Student: My target is a protein with three ankyrin repeats from Actinomycetes: MSGYWTPAPHAVEQEDAETLARLLAAGSDPDEVFGDMTLLTHAIDVEGDGALQSRGPLTVHTTAALPAFGADPEPADPGGRTPVDMAKHDGHDLATRLLHTHIGRRAAHGG

The starting design is a 94-residue minibinder: SGEEEEEAEEILEILKNTPDEKLDEKVDEIRSIVESIKGKVDSLPHSEELKRMIKEVIEQILNRLENIKNEPDNDTYKRALRRKAFVLSFMLNQ

Folding the sequences together gives this model.
Amino acid sequence: MSGYWTPAPHAVEQEDAETLARLLAAGSDPDEVFGDMTLLTHAIDVEGDGALQSRGPLTVHTTAALPAFGADPEPADPGGRTPVDMAKHDGHDLATRLLHTHIGRRAAHGG
Amino acid sequence: SGEEEEEAEEILEILKNTPDEKLDEKVDEIRSIVESIKGKVDSLPHSEELKRMIKEVIEQILNRLENIKNEPDNDTYKRALRRKAFVLSFMLNQ
Repeated sequence: MSGYWTPAPHAVEQEDAETLARLLAAGSDPDEVFGDMTLLTHAIDVEGDGALQSRGPLTVHTTAALPAFGADPEPADPGGRTPVDMAKHDGHDLATRLLHTHIGRRAAHGG
Repeated sequence: SGEEEEEAEEILEILKNTPDEKLDEKVDEIRSIVESIKGKVDSLPHSEELKRMIKEVIEQILNRLENIKNEPDNDTYKRALRRKAFVLSFMLNQ
């Protein structure tokens, strides 16, 4: 029980999309907060930092999984940043487009 | 809580009270605390796997502190530092 308190944030921090997807499929809250971030802003932050550290491409693996399992792509996290704002700041055009697509779908269905 | 847990909370308090524009001025202070925690990890009552993870986060924090010192206008490094400091505190409290 005590080990469960961090599984999804830990998977996001490690860029472990498979573990994250398994946790979400098993019922983990896709809008879980860790520190001042939701899982989604956490994922975007990790992917942006990882690309800088490795000098490699920006990826969307964990960022894509969260909306697919029902994470809300629109609201700001407790730190005051929205997922779109973070993706734009990092110059992550694919993540930005993915987020806008999910926001548009949710608005159409909720409208 | 142990001494290393208090040190990690001190880092979080420094970060909470330091705006991004001044974060580079706190790098040496934060580094000193992180190095103190690093020296204690092998003696912690945690599994070897958790100790390995703690050491990894510590090295990432040290690297981000150097990144910020070298590029004080890069907000991505600052967000990463704040995030990893919280991760460190969380791991140490296990």

Where do they meet?

Tutor: Every structure and effect here is a computed prediction, not a measurement. The binder mainly uses helix 4, helped by helix 3. Its Arg64, Arg79, Arg83 and Lys84 face an acidic surface formed by target Glu13, Asp45, Asp49 and Asp90. On one side, binder Thr76 and Tyr77 meet target Leu52. On the other, binder Phe86 and Phe90 cover an aromatic patch around target Trp5 and Phe34.

Student: Binder Asn63 hydrogen-bonds to target Gln53, Arg83 forms salt bridges with target Glu13, Asp45 and Asp49, and Val87 grazes target Glu13 and Phe34. Does p.Asn63Tyr/p.Arg83His/p.Val87Tyr improve binding?

Tutor: No, a regression is predicted, with no reliable binding pose. Histidine is short and mostly uncharged, so it probably cannot bridge those acids, though any of the edits could contribute.

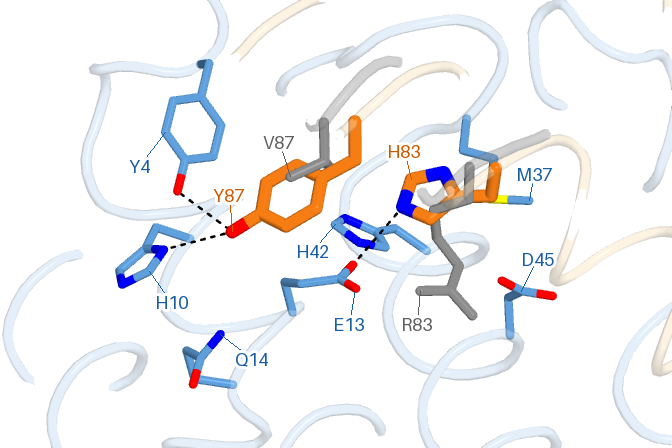
The edits p.Arg83His/p.Val87Tyr near target Glu13, His42 and Asp45, with old side chains gray, new ones orange and target residues blue. The close-ups each come from a single predicted structure, whose polar contacts are dashed; only those that persist from model to model count as bonds in the text.

Student: Binder Arg64 pairs with target Asp49 and hydrogen-bonds to Gln53, Thr76 rests on target Asp49 and Leu52, and Phe90 covers target Trp5, Thr6 and Phe34. Should I expect p.Arg64Leu/p.Thr76Phe/p.Phe90Ile to boost binding?

Tutor: No, expect a steep decline. The mutant cannot be placed with confidence. Giving up a salt bridge at one end and an aromatic ring at the other may both matter.

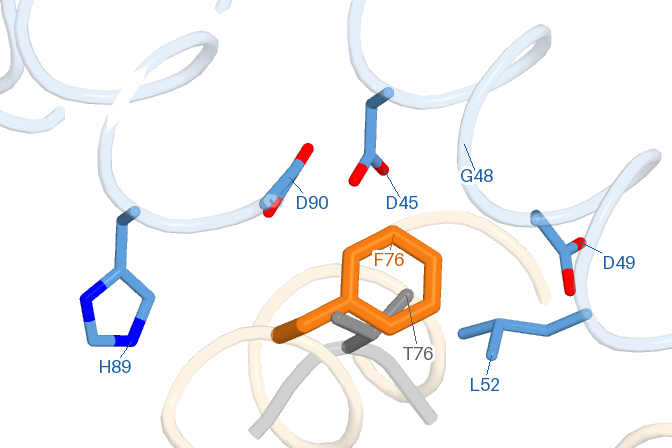
The edit p.Thr76Phe beside target Gly48, Asp49 and Leu52.

Student: Binder Asp75 lies against target His89. Before I order p.Arg64Ile/p.Asp75Ile/p.Thr76Leu, which also replaces two neighbors of target Asp49, does it hurt binding?

Tutor: Yes, predicted binding suffers badly, and no dependable pose emerges. Isoleucine cannot supply the charge or hydrogen bonding of binder Arg64, which is one possible cause.

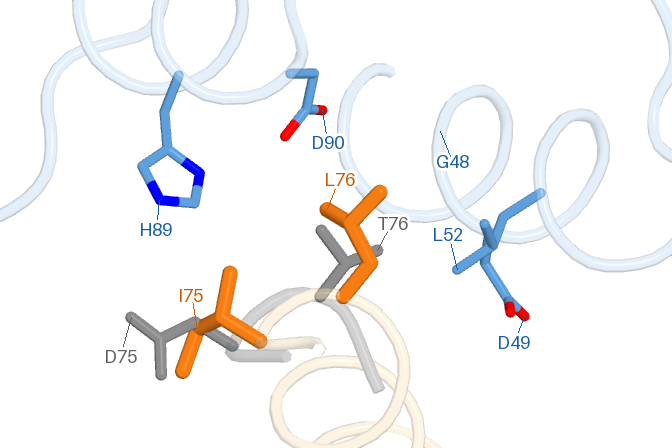
The edits p.Asp75Ile/p.Thr76Leu near target Leu52, His89 and Asp90.

Student: Binder Arg79 bridges target Asp45 and Asp90, touches Met86 and hydrogen-bonds to His89, but sits near the target's positive Arg81. Is p.Arg79Glu an improvement?

Tutor: No, it is a large predicted regression, with an uncertain pose. Repulsion from the two target aspartates probably outweighs any attraction to Arg81.

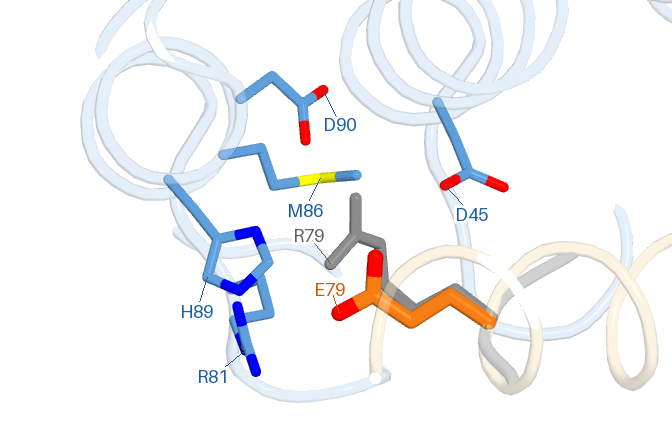
The edit p.Arg79Glu, laid onto the earlier pose, among target Asp45, Arg81 and Asp90.

Student: Should a shorter acid between those aspartates, p.Arg79Asp, boost binding?

Tutor: No, expect another sharp decline, again without a trustworthy pose. Both lengths fare badly, which points to negative charge as the problem.

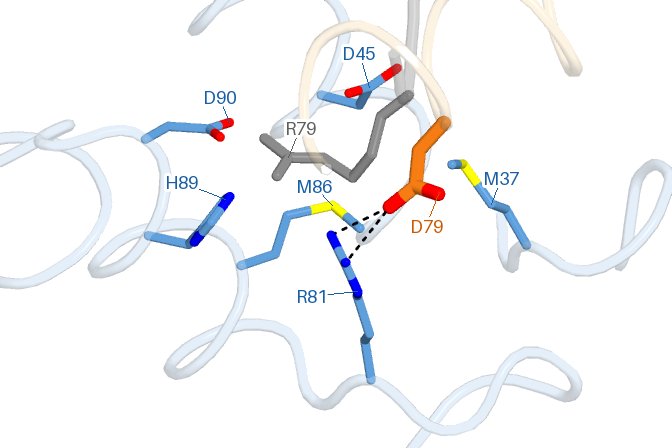
The edit p.Arg79Asp with target Asp45, Arg81 and Asp90.

Student: Binder Val87, on helix 4, only brushes target Glu13 and Phe34. Does p.Val87Ile improve binding?

Tutor: Yes, an improvement is predicted. Ile87 packs against target Trp5, Glu13 and Phe34, so its extra carbon probably fills a gap. Binder Met91 also gains contact with target Trp5, while binder Gln94 leaves that ring and Phe90 leaves target Thr6. This becomes the best design so far, and we build on it.

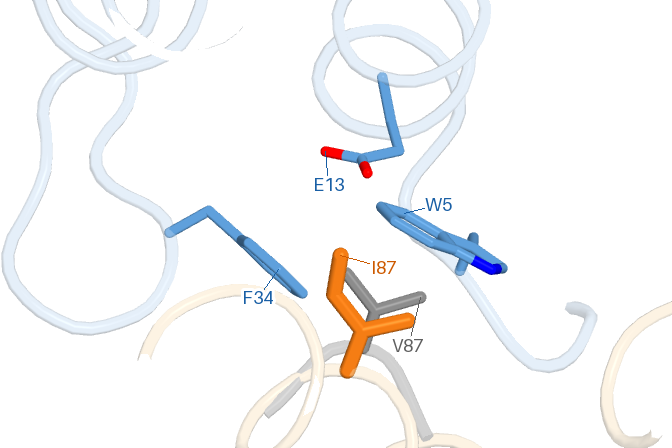
The edit p.Val87Ile beside target Trp5, Glu13 and Phe34.

Student: Binder Glu3, on helix 1, has no lasting contact with the target. Does p.Glu3Ile hurt?

Tutor: No, it is predicted to be essentially neutral. Isoleucine makes no stable contact either, and the edit is set aside.

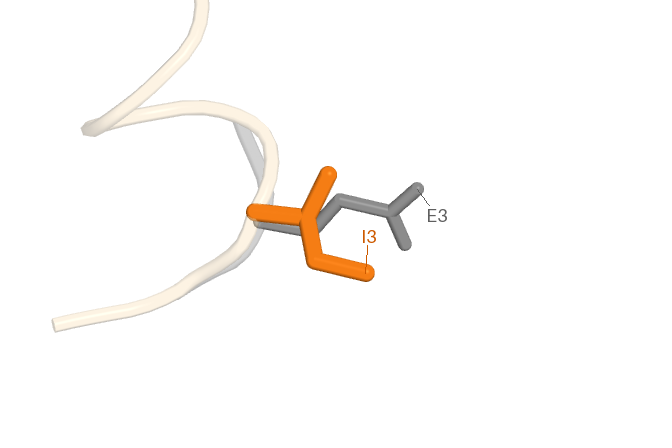
The edit p.Glu3Ile, with no target residue close enough to draw.

Student: Binder Glu49 has no regular target partner, Arg83 bridges the central acids, and Ile87 sits on the aromatic patch. Should I expect a boost from p.Glu49Phe/p.Arg83Met/p.Ile87Tyr?

Tutor: No, expect a large decline. Binder Phe49 finds no partner, while Tyr87 keeps the packing and adds a hydrogen bond to target His10. Met83 touches target Phe34, Met37 and His42 but cannot form salt bridges, plausibly the main cost.

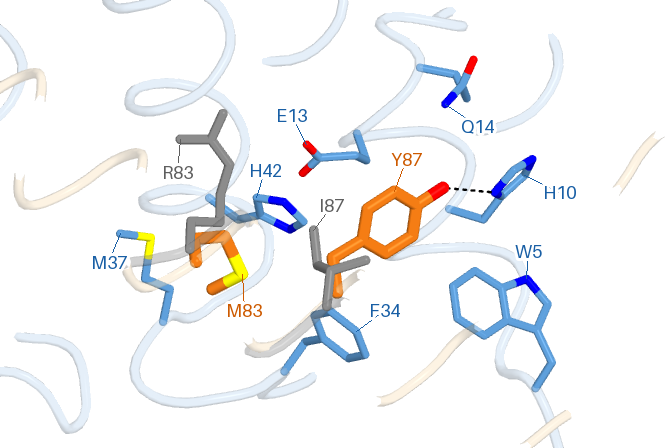
The edits p.Arg83Met/p.Ile87Tyr near target His10, Glu13, Phe34 and Met37.

Student: Does p.Arg79His hurt, given the arginine's salt bridges to target Asp45 and Asp90?

Tutor: No, predicted binding is about the same. The bridges go, but His79 packs against target Arg81 and hydrogen-bonds to it. That contact, with relief from like-charge repulsion, may compensate. The best design so far keeps Arg79.

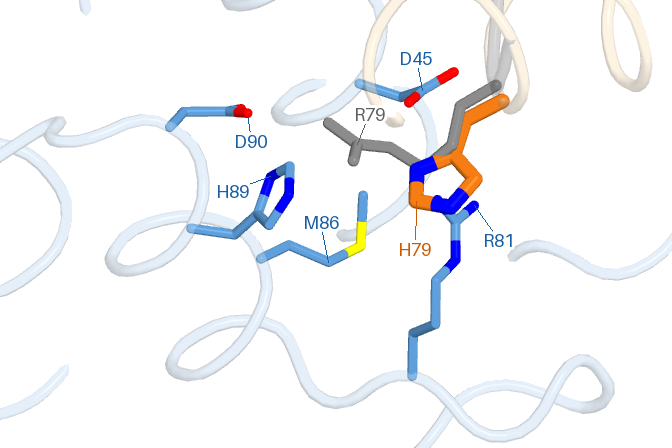
The edit p.Arg79His among target Asp45, Arg81 and Asp90.

Student: Binder Arg79 and Arg83 hold the acidic surface, and the terminal Gln94 touches target Tyr4. Is p.Arg79Gln/p.Arg83His/p.Gln94Met an improvement?

Tutor: No, a severe regression is predicted, with no convincing pose. Since position 79 can manage without arginine, losing Arg83 is the stronger suspect, although this mutant does not isolate it.

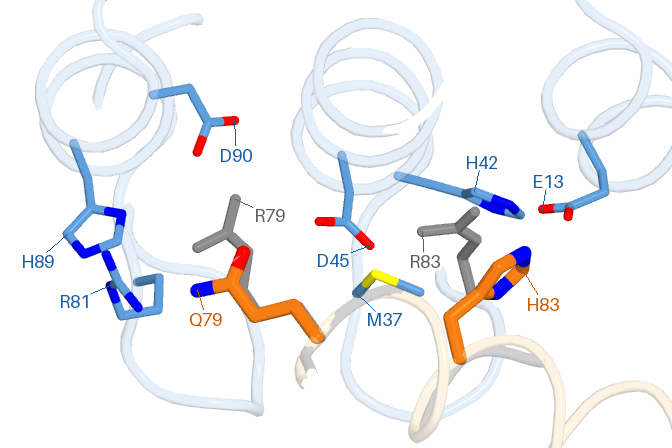
The edits p.Arg79Gln/p.Arg83His, laid onto the earlier pose, near target Glu13, Asp45 and Asp90.

Student: Binder Arg64 and Thr76 both touch target Asp49, Thr76 now hydrogen-bonds to target Asp90, and Gln94 meets target Tyr4. Should p.Arg64Lys/p.Thr76Glu/p.Gln94Leu boost binding?

Tutor: No, expect a steep fall. The pose is unresolved, but Glu76 would bring negative charge close to two target aspartates, probably repelling them.

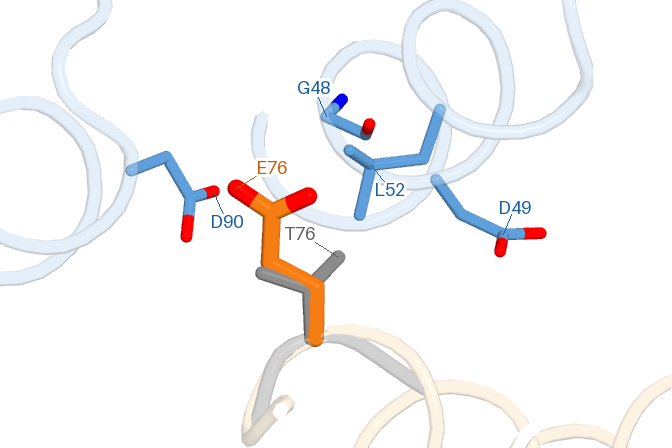
The edit p.Thr76Glu, laid onto the earlier pose, beside target Asp49 and Asp90.

Student: Binder Tyr77 leans on target Leu52, Arg79 pairs with target Asp45 and Asp90, and Ile87 meets target Trp5, Glu13 and Phe34. Before I order p.Tyr77Ser/p.Arg79Lys/p.Ile87Trp, does it hurt?

Tutor: Yes, modelled binding suffers greatly. Ser77 hardly reaches target Leu52, Lys79 bridges only to target Asp90, and Trp87 shifts onto target Pro9 and His10 while keeping Phe34. Serine may be too small and tryptophan too bulky to preserve the fit.

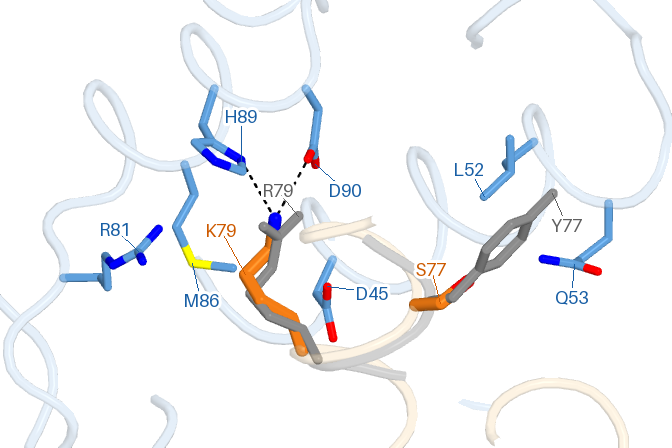
The edits p.Tyr77Ser/p.Arg79Lys near target Leu52, Arg81 and Asp90.

Student: Binder Glu49 lacks a partner, Arg64 holds target Asp49 and Gln53, and Asp75 touches target His89. Does p.Glu49Asn/p.Arg64His/p.Asp75Gln improve binding?

Tutor: No, the prediction is far worse. Binder Asn49 stays free and Gln75 still touches target His89, but His64 offers target Asp49 a hydrogen bond in place of a salt bridge. Binder Asn67 also loses its bond to target Gln53. A weaker hold by helix 3 may be responsible.

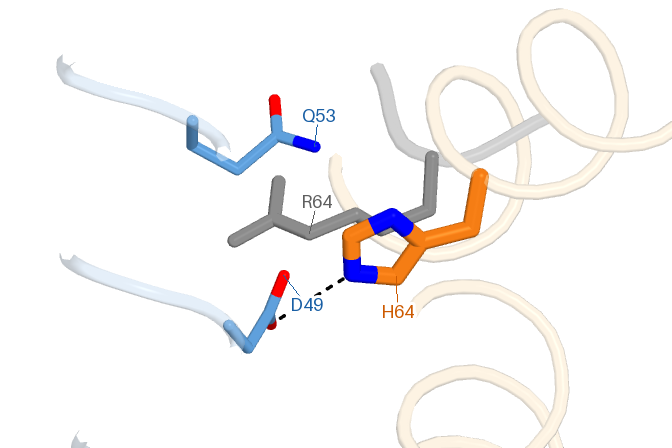
The edit p.Arg64His with target Asp49 and Gln53.

Student: Binder Arg64, Tyr77 and Met91 contact target Asp49, Leu52 and Trp5, respectively. Should I expect p.Arg64Met/p.Tyr77Leu/p.Met91Trp to boost binding?

Tutor: No, expect a major decline. Met64 and Leu77 only skim the target, Trp91 makes no consistent contact, and binder Asn63 and Asn67 lose their hydrogen bonds to target Gln53. Both ends of the interface seem to loosen.

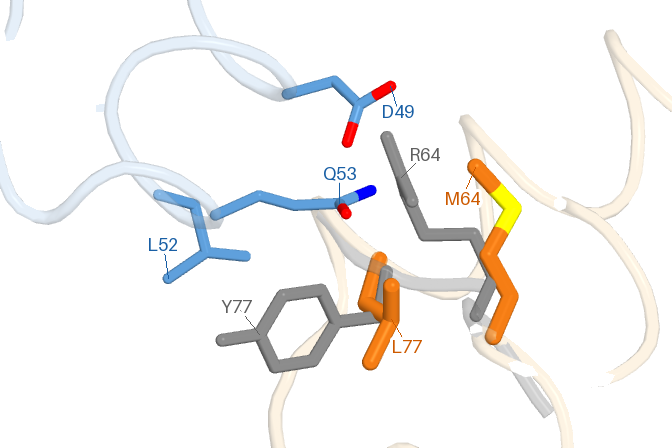
The edits p.Arg64Met/p.Tyr77Leu near target Asp49, Leu52 and Gln53.

Student: Binder Thr76 sits against target Asp49 and Leu52 and hydrogen-bonds to Asp90. Does p.Thr76Ile hurt?

Tutor: No, it is actually predicted to help. Ile76 gives up the hydrogen bond but packs against target Gly48, Asp49, Leu52 and Asp90. It branches like threonine and adds nonpolar surface, which probably fits more snugly. The earlier phenylalanine and leucine came with other edits, including loss of Arg64, so their own effects are unknown. Ile76 joins Ile87 in the best design so far.

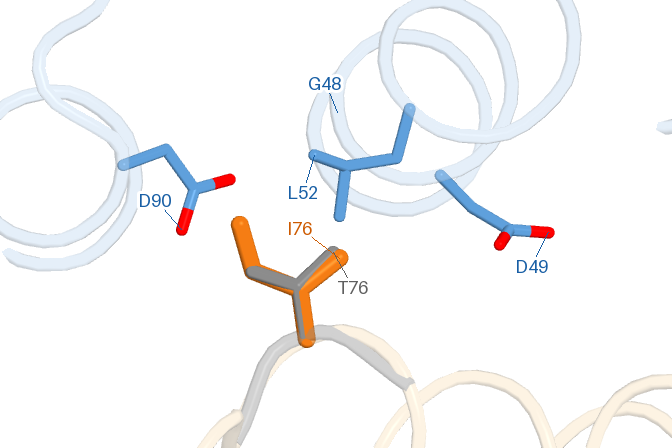
The edit p.Thr76Ile among target Gly48, Asp49, Leu52 and Asp90.

Student: Binder Leu50, Ala80 and Met91 touch target Tyr4, Asp49 and Trp5, respectively. Is p.Leu50Ile/p.Ala80Leu/p.Met91Arg an improvement?

Tutor: No, a large regression is predicted, with no credible pose to explain it. Leu80 might crowd target Asp49, and a charged Arg91 might suit the aromatic patch poorly.

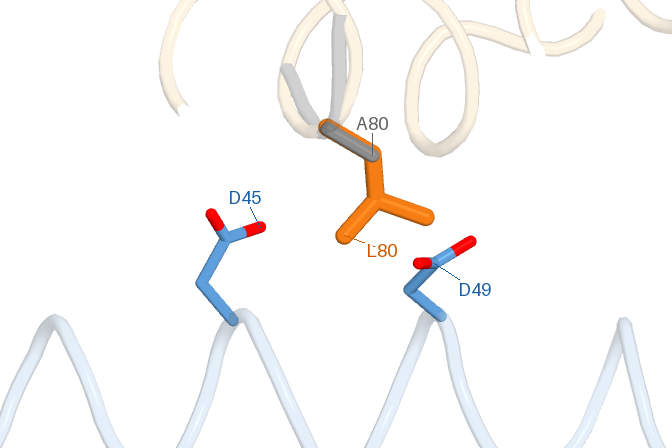
The edit p.Ala80Leu, laid onto the earlier pose, beside target Asp45 and Asp49.

Student: Binder Glu3 is away from the target, Tyr77 rests on target Leu52, and Met91 on target Trp5. Should p.Glu3Ile/p.Tyr77Ile/p.Met91Leu boost binding?

Tutor: Yes, a boost is predicted, and all three edits are kept. Ile77 and Leu91 retain those partners, while Ile3 has none. Target Met37 now touches binder Arg79 instead of Arg83, and target Gln53 loses hydrogen bonds from binder Asn63 and Arg64. These contacts do not readily explain the gain. Since p.Glu3Ile alone is neutral, a better fit at 77 or 91 is plausible.

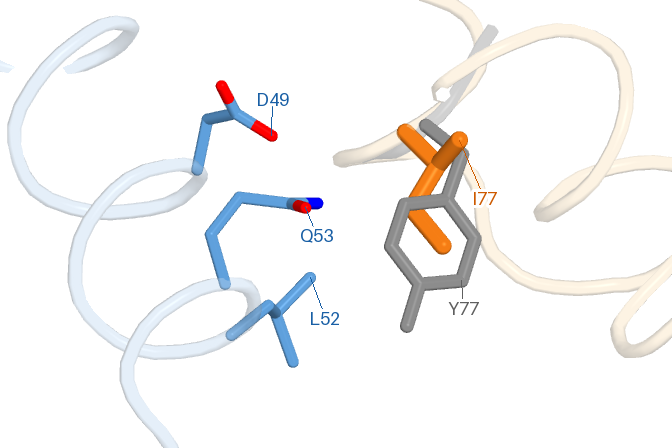
The edit p.Tyr77Ile near target Asp49, Leu52 and Gln53.

Student: Which design is best overall?

Tutor: The one carrying p.Glu3Ile/p.Thr76Ile/p.Tyr77Ile/p.Val87Ile/p.Met91Leu, which has a confidently modelled interface and is predicted to bind far better than the start: SGIEEEEAEEILEILKNTPDEKLDEKVDEIRSIVESIKGKVDSLPHSEELKRMIKEVIEQILNRLENIKNEPDNDIIKRALRRKAFILSFLLNQ

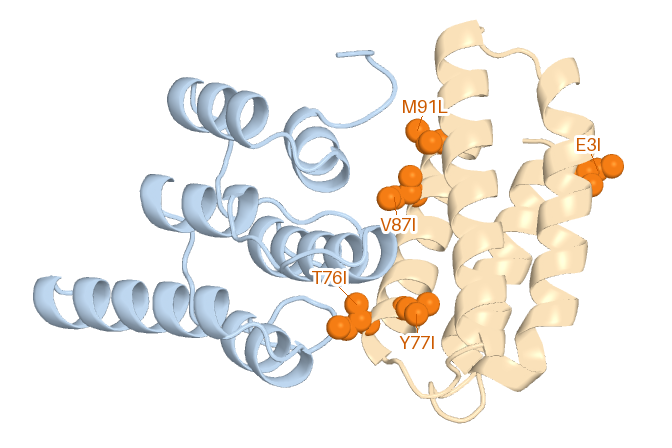
The final complex, with the target pale blue, the binder pale orange and side chains that differ from the start as orange spheres.

Student: So what does this target want from a binder?

Tutor: The predictions favor positive charge over the target's acidic center, flanked by close hydrophobic packing. Keep binder Arg83 against target Glu13, Asp45 and Asp49, and binder Arg64 against target Asp49. Every mutant replacing either fares worse, though always with other edits present. Binder position 79 accepts arginine, which pairs with the acids, or histidine, which engages target Arg81.

On the flanks, the clearest predicted gains come from isoleucine at binder position 76, by target Leu52, and at 87, by target Trp5 and Phe34. Binder Ile77 and Leu91 are supported only in combination, and Phe86 and Phe90 remain on the aromatic patch.

The predictions argue most directly against an acid at binder position 79. With less certainty, because the edits come in groups, they also discourage an acid at 76, serine at 77, extra bulk at 80, and large aromatic rings at 87 or 91.